Side-chain recognition between a minibinder and a DUF5615 protein

The target was a DUF5615 domain-containing protein from Aurantimonadaceae: MVPLNALLDENLAARLATALRHHGCDVLPFPKAWKGTKNGRLLARMSEDGTGCLITTDKNLTYQQTVNGEDVCVIVLPSPRFGDLEPIIANITDALRVIEAGTVISIDADGRFGVHMPKKK

The starting binder was a 71-residue miniprotein: SEEERKELRELLEIFKENPRYRKFMSPEFEEVYREAMKVDELSEEEVREYVKVMRRYLRFARLRHAREAAQ

Computed backbone of the complex, before any changes:
Amino acid sequence: MVPLNALLDENLAARLATALRHHGCDVLPFPKAWKGTKNGRLLARMSEDGTGCLITTDKNLTYQQTVNGEDVCVIVLPSPRFGDLEPIIANITDALRVIEAGTVISIDADGRFGVHMPKKK
Amino acid sequence: SEEERKELRELLEIFKENPRYRKFMSPEFEEVYREAMKVDELSEEEVREYVKVMRRYLRFARLRHAREAAQ
Repeated sequence: MVPLNALLDENLAARLATALRHHGCDVLPFPKAWKGTKNGRLLARMSEDGTGCLITTDKNLTYQQTVNGEDVCVIVLPSPRFGDLEPIIANITDALRVIEAGTVISIDADGRFGVHMPKKK
Repeated sequence: SEEERKELRELLEIFKENPRYRKFMSPEFEEVYREAMKVDELSEEEVREYVKVMRRYLRFARLRHAREAAQ
């Protein structure tokens, strides 16, 4: 079993990291040196560093997946607010268990799972 | 390949046989499923991608189903 290494986007509540760790997810602190890095470049840095999954609210990634060919996976959440995410923590951790490198997965407000097709040229 | 098309058909059949899995999927699943049902019209590359996507949906559905059963 490969350990889940997850990085939370800067705008996500710190309490989310605590909740995910409680569910067994290896959530890493956001490196200060990467602050403000755009998503494509952030994914490249994560790939170089060995960080496996970005958890973010950037819905544009659902339409831009796999463009850079990175080994990093992405989970797109419906809200940055912990109050909105707390009821679906288990759904987020379940998604982390099934996600594969280079895949974008979305989770809606009700915890439903979406897998996005790579965008056609 | 024809083997990949067979796999896609098998994956689609699993969702047909298990309609309860759909409650775990976002609404976009229905569009993906409908397009995958056109398996004979898909290119070789499209078939390969739909197999990957449908496998991921199935893994999530089975995990969520098992979790509900354990509660």

The site comprised a target helix bearing D94, R97 and V98, a loop from I99 to T103, and a strand from R112 to V115, followed by M117, P118 and K120. The binder laid its fourth helix across this surface, while the backbone of its F24 and S26 hydrogen-bonded to that of target F113. All structures and binding outcomes described here came from computation, and none was measured. Each variant was made from, and compared with, the best design so far, called the incumbent.

The first variant, E to A at position 49, was predicted to bind the target about as tightly as the incumbent. In the binder's fourth helix, E49 had rested against target P118, whereas alanine only grazed target M117. A salt bridge from binder R59 to target E100 also disappeared as new contacts formed nearby. The glutamate seemed dispensable, but with no gain the edit was set aside.

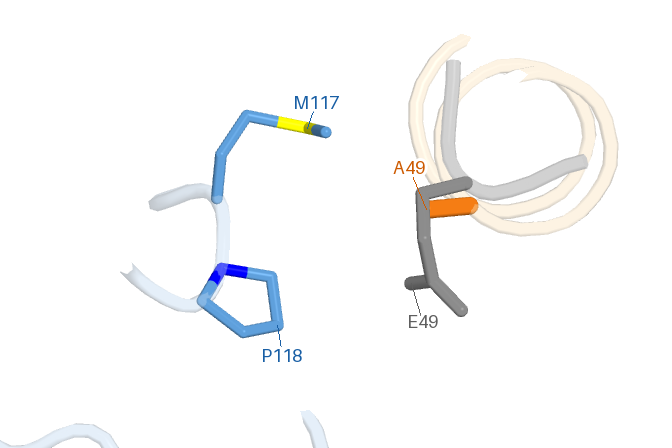
E to A at position 49 beside target M117 and P118, with the old side chain gray, the new one orange and target residues blue. In every panel, a dashed line is a polar contact in that particular model; a bond that most other predictions lack is treated as absent in the text.

Introduced into the binder's second helix, F to Y at position 24 left the predicted affinity about the same, and the incumbent stayed. Both residues bonded to target F113 backbone to backbone, an interaction to which a ring hydroxyl would add nothing directly.

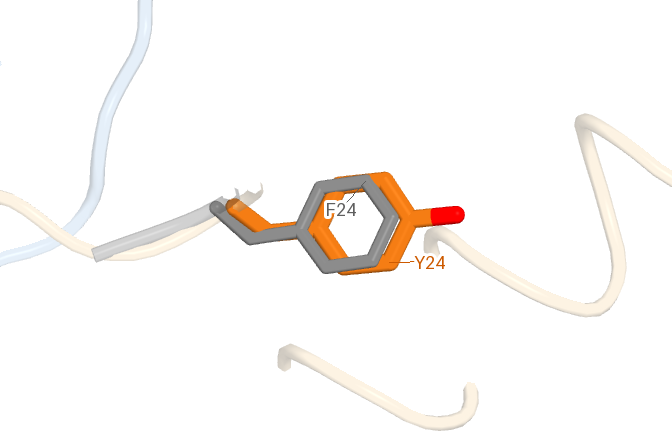
F to Y at position 24, with no target residue near enough to be drawn.

What M to D at position 25 produced was far weaker predicted binding. This loop methionine had only brushed target R112 and F113, and the variant could not be placed reliably on the target. So light a contact does not explain the loss, though a charge in place of a hydrophobic group may have unsettled the loop between the binder's backbone bonds.

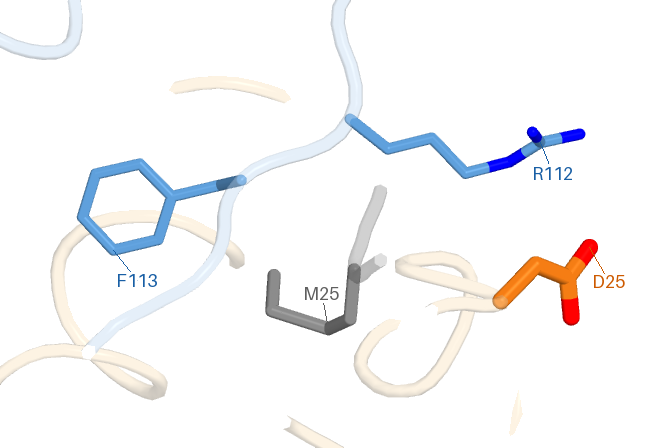
M to D at position 25, laid onto the earlier design's pose, with target R112 and F113.

With Y to A at position 50, the binder was predicted to be on par with the incumbent, which remained. The tyrosine had reached from the fourth helix to target M117, and alanine made no lasting contact. That ring apparently contributed little.

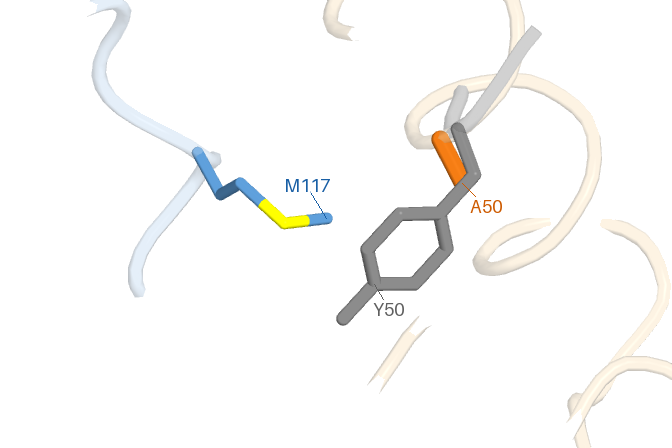
Y to A at position 50, with target M117.

For the variant with R to Y at position 64, predicted affinity decreased. Late in the fourth helix, the arginine had lain against target D94 and formed a salt bridge with it. The variant had no dependable pose, but the missing charge pair was a plausible cause.

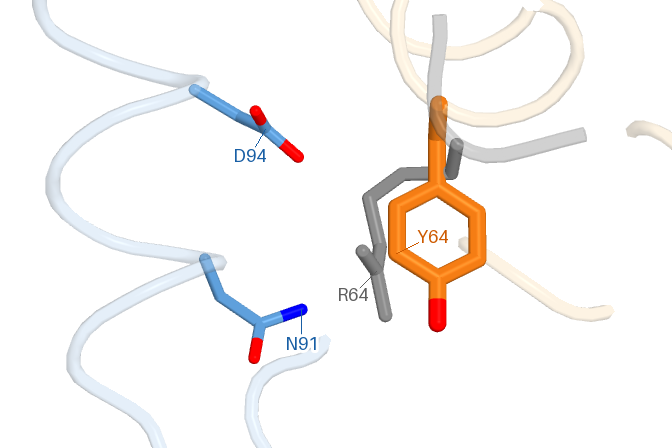
R to Y at position 64, with target N91 and D94.

A variant combining E to V at position 46 with Y to H at position 57 formed a looser predicted complex than the incumbent. In the fourth helix, E46 had paired with target K120, while Y57 had covered target F113, G114 and V115 and hydrogen-bonded to the V115 backbone. Valine cannot form a salt bridge, and histidine is shorter and more polar than tyrosine. Either could have mattered, and the variant's placement was too uncertain to say more.

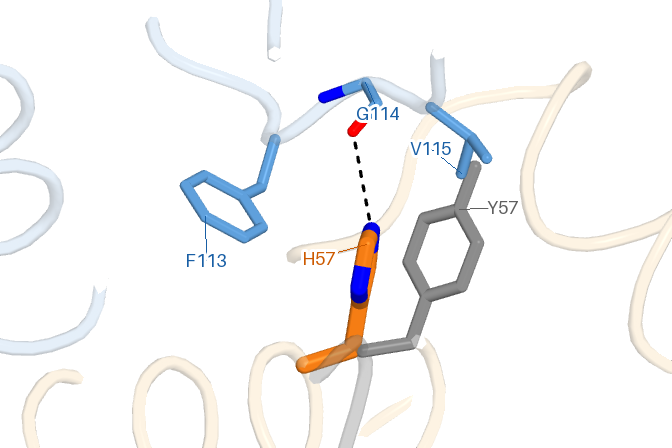
Y to H at position 57, with target F113, G114 and V115.

Introduced into the fourth helix, R to Y at position 56 improved the predicted affinity. Arginine had formed a salt bridge with target E100, hydrogen-bonded to T103 and leaned on T103 and V115. Tyrosine gave up the salt bridge but kept the hydrogen bond, and lay against target I99, E100, T103 and F113. A ring tipped with a hydroxyl probably suited this boundary between a partly polar loop and a hydrophobic strand. This variant became the incumbent.

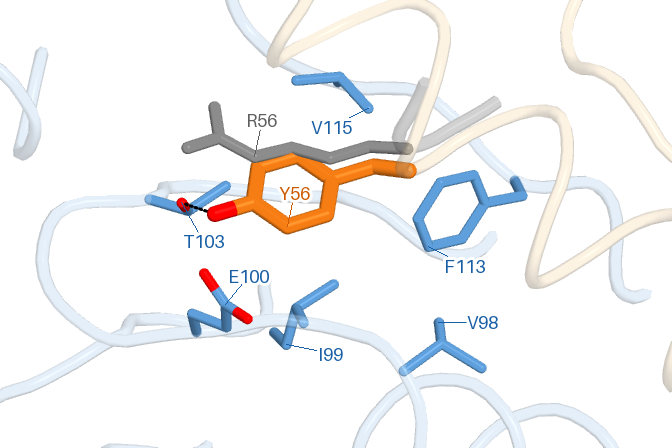
R to Y at position 56, with target V98, I99, E100, T103, F113 and V115.

What K to S at position 23 produced was essentially unaltered binding in the model, and the edit was not kept. The second-helix lysine had made a backbone hydrogen bond to target R112, which serine scarcely reached. Either that bond mattered little or gains elsewhere, such as binder M25 meeting target F113, offset its loss.

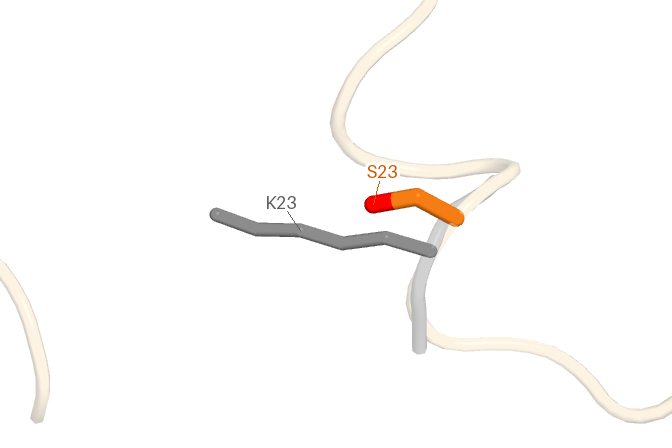
K to S at position 23, with no target residue near enough to be drawn.

When R to Y at position 64 was tried on the new incumbent, the binder was predicted to be looser. Arginine had touched target N91 and paired with D94, whereas tyrosine found no steady partner. The backbone bond between binder F24 and target F113 was also lost. A setback in both backgrounds supported the inference that a positive charge was useful beside target D94.

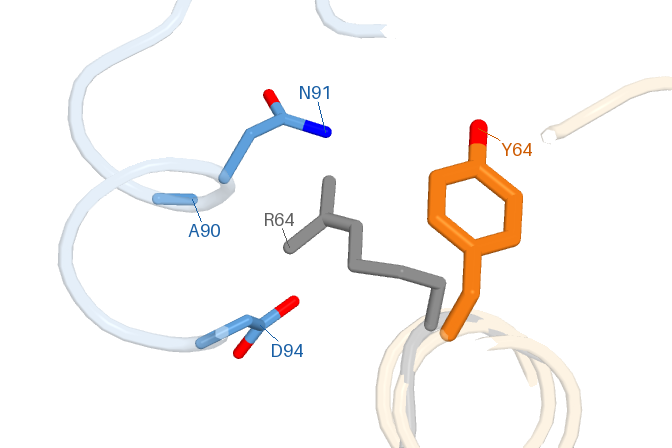
R to Y at position 64, with target A90, N91 and D94.

With F to W at position 24, the computed affinity for the target fell. The backbone bond to target F113 survived, although binder E28 lost its contact with target G114. These contacts hardly explain the result. Since tyrosine had been tolerated here, the larger indole may have been harder to accommodate within the binder.

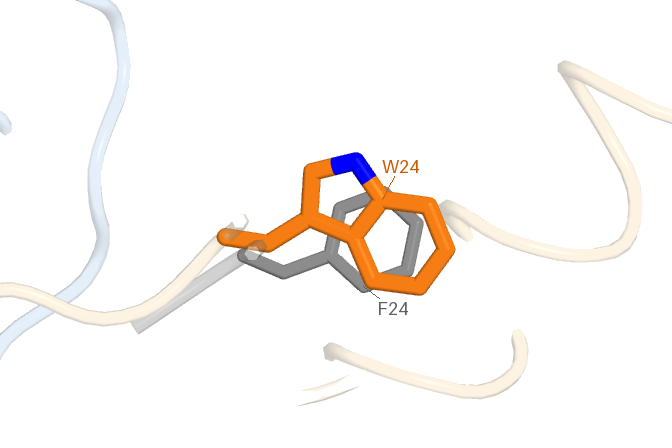
F to W at position 24, with no target residue near enough to be drawn.

The variant carrying Y to M at position 57 and F to M at position 60 was predicted to bind less tightly than the incumbent. Both fourth-helix methionines still reached the hydrophobic patch around target F113. However, position 57 lost target G114 and the hydrogen bond to V115, position 60 lost target N91, and binder Y56 no longer bonded to target T103. Flexible nonpolar chains may have been a poor exchange for those hydrogen bonds, though neither edit was tested alone.

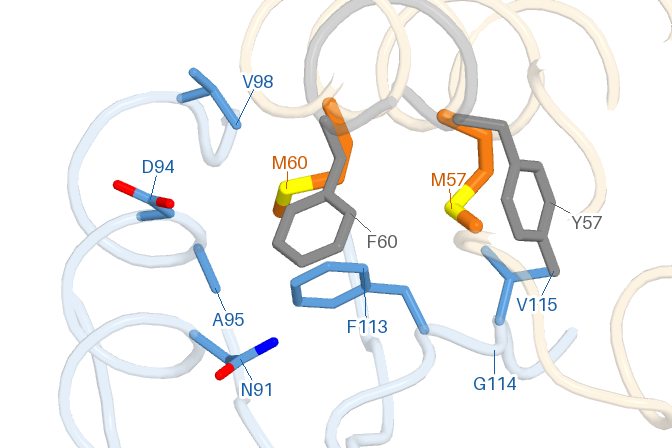
Y to M at position 57 and F to M at position 60, with target N91, D94, A95, V98 and F113 to V115.

Introduced by itself, F to L at position 60 gave a higher predicted affinity. Phenylalanine had spread over target N91, D94, A95, V98 and F113, while leucine kept to V98 and F113. The smaller, branched side chain perhaps fitted this hydrophobic pair without crowding the polar residues of the target helix. Among other adjustments, binder M25 met target F113 and binder Y56 bonded to the backbone of target E100. The leucine was carried forward with Y56.

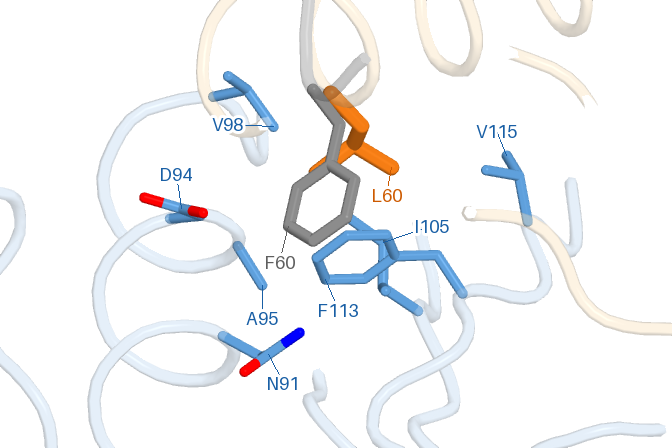
F to L at position 60, with target N91, D94, A95, V98, I105, F113 and V115.

What V to T at position 53 yielded was much the same predicted binding, so the incumbent stood. The fourth-helix valine had sat against target M117, and threonine only skimmed target V115 and M117. A similar shape seemed sufficient despite the added polarity.

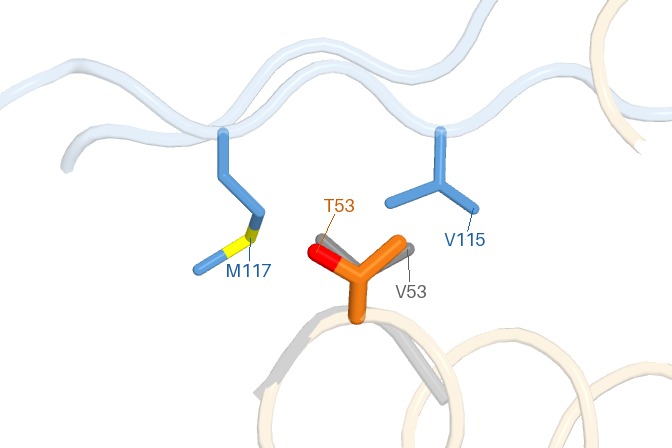
V to T at position 53, with target V115 and M117.

With K to E at position 23 and L to E at position 60, the binder was predicted to be far looser than the incumbent. The lysine had only just reached target R112, while the leucine had nestled against target V98 and F113. No reliable pose emerged. Burying a carboxylate on that hydrophobic surface would be costly, but the two edits were not separated.

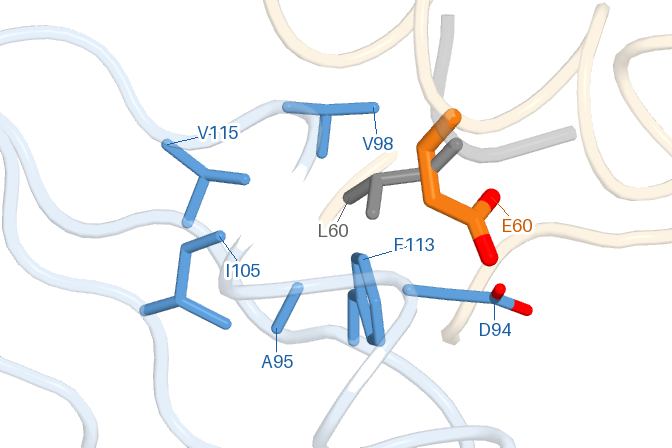
L to E at position 60, with target D94, A95, V98, I105, F113 and V115.

For the variant with K to R at position 23 and S to E at position 26, predicted affinity increased. The arginine had no steady target contact, where lysine had made a marginal one. In the binder's loop, glutamate lost the serine's backbone-to-backbone bond with target F113, but retained a hydrogen bond to that residue's backbone and lay along target R112 and F113.

The pose shifted as well. Binder E28 met target G114 and bonded to the V115 backbone, and binder E49 met target P118, while binder F24 and M25 let go of target F113. The gain may have come from this new seating along the strand, and could not be assigned to either edit alone. Both passed into the incumbent.

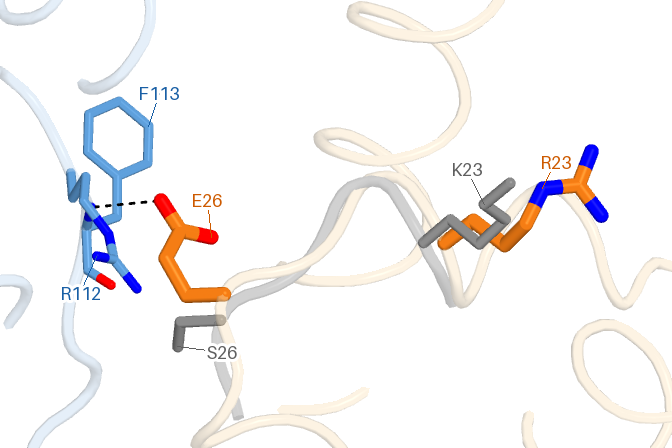
K to R at position 23 and S to E at position 26, with the old binder laid onto the new pose beside target R112 and F113.

The variant with K to H at position 52 formed a far weaker predicted complex than the incumbent. Lysine had extended from the fourth helix to target E100 and T103, and with histidine the binder's placement became uncertain. A long, positive side chain probably suited the surroundings of target E100 better than a short, mostly neutral ring, although the lysine had shown no salt bridge.

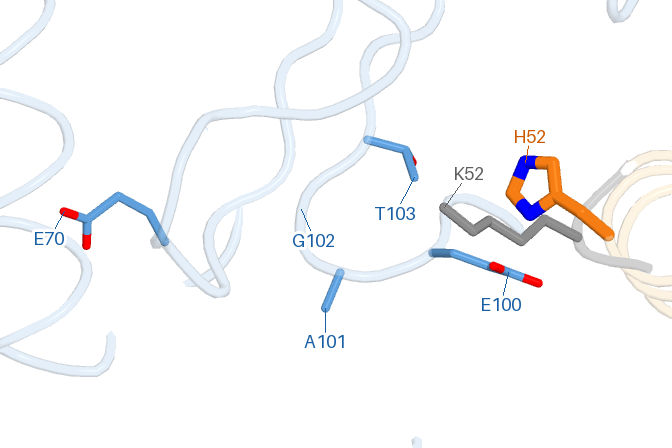
K to H at position 52, with target E70 and E100 to T103.

Introduced together, M to L at position 25 and E to L at position 28 severely compromised the predicted affinity. The variant had no trustworthy pose. Binder E28, in the third helix, had touched target G114 and bonded to the V115 backbone, a polar role that a leucine side chain cannot fill. Binder M25 had no steady target contact, yet its earlier sensitivity to aspartate left both edits under suspicion.

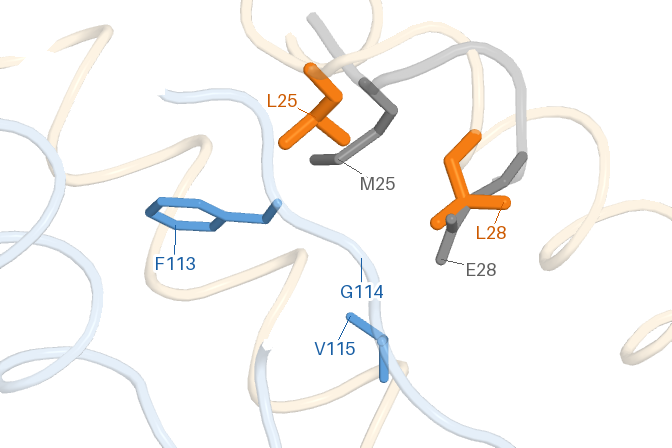
M to L at position 25 and E to L at position 28, with target F113, G114 and V115.

The best design thus carried K to R at position 23, S to E at position 26, R to Y at position 56 and F to L at position 60. Its interface was modelled with confidence, and it was predicted to bind far better than the starting binder.

Its sequence was: SEEERKELRELLEIFKENPRYRRFMEPEFEEVYREAMKVDELSEEEVREYVKVMRYYLRLARLRHAREAAQ

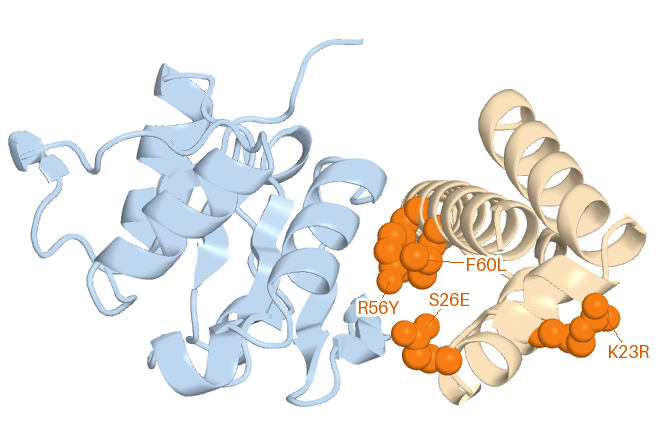
The final complex, with the target pale blue, the binder pale orange and side chains that differ from the start as orange spheres.

At the hydrophobic centre of this site, formed by target V98, I105, F113 and V115, the predictions favored tyrosine at binder position 56 and leucine at 60. They also favored keeping Y57, although it was only ever replaced alongside another edit. Around that centre, the preferred design set long, positive side chains near the target's acids, with binder K52, R55 and R59 by target E100 and binder R67 by target D94. Of these only K52 was tested. Arginine was also favored over tyrosine at position 64, though it was not among the final contacts.

Along the target strand, the predictions favored binder E26, introduced with R23, and the retention of E28, both glutamates hydrogen-bonding to the target backbone. Binder positions 49, 50 and 53 tolerated the small residues tried. The changes to avoid were tryptophan at 24, aspartate at 25, histidine at 52 and tyrosine at 64 and, on the less certain evidence of paired edits, a charge at 60 or the loss of hydrogen-bonding side chains at 28 and 57.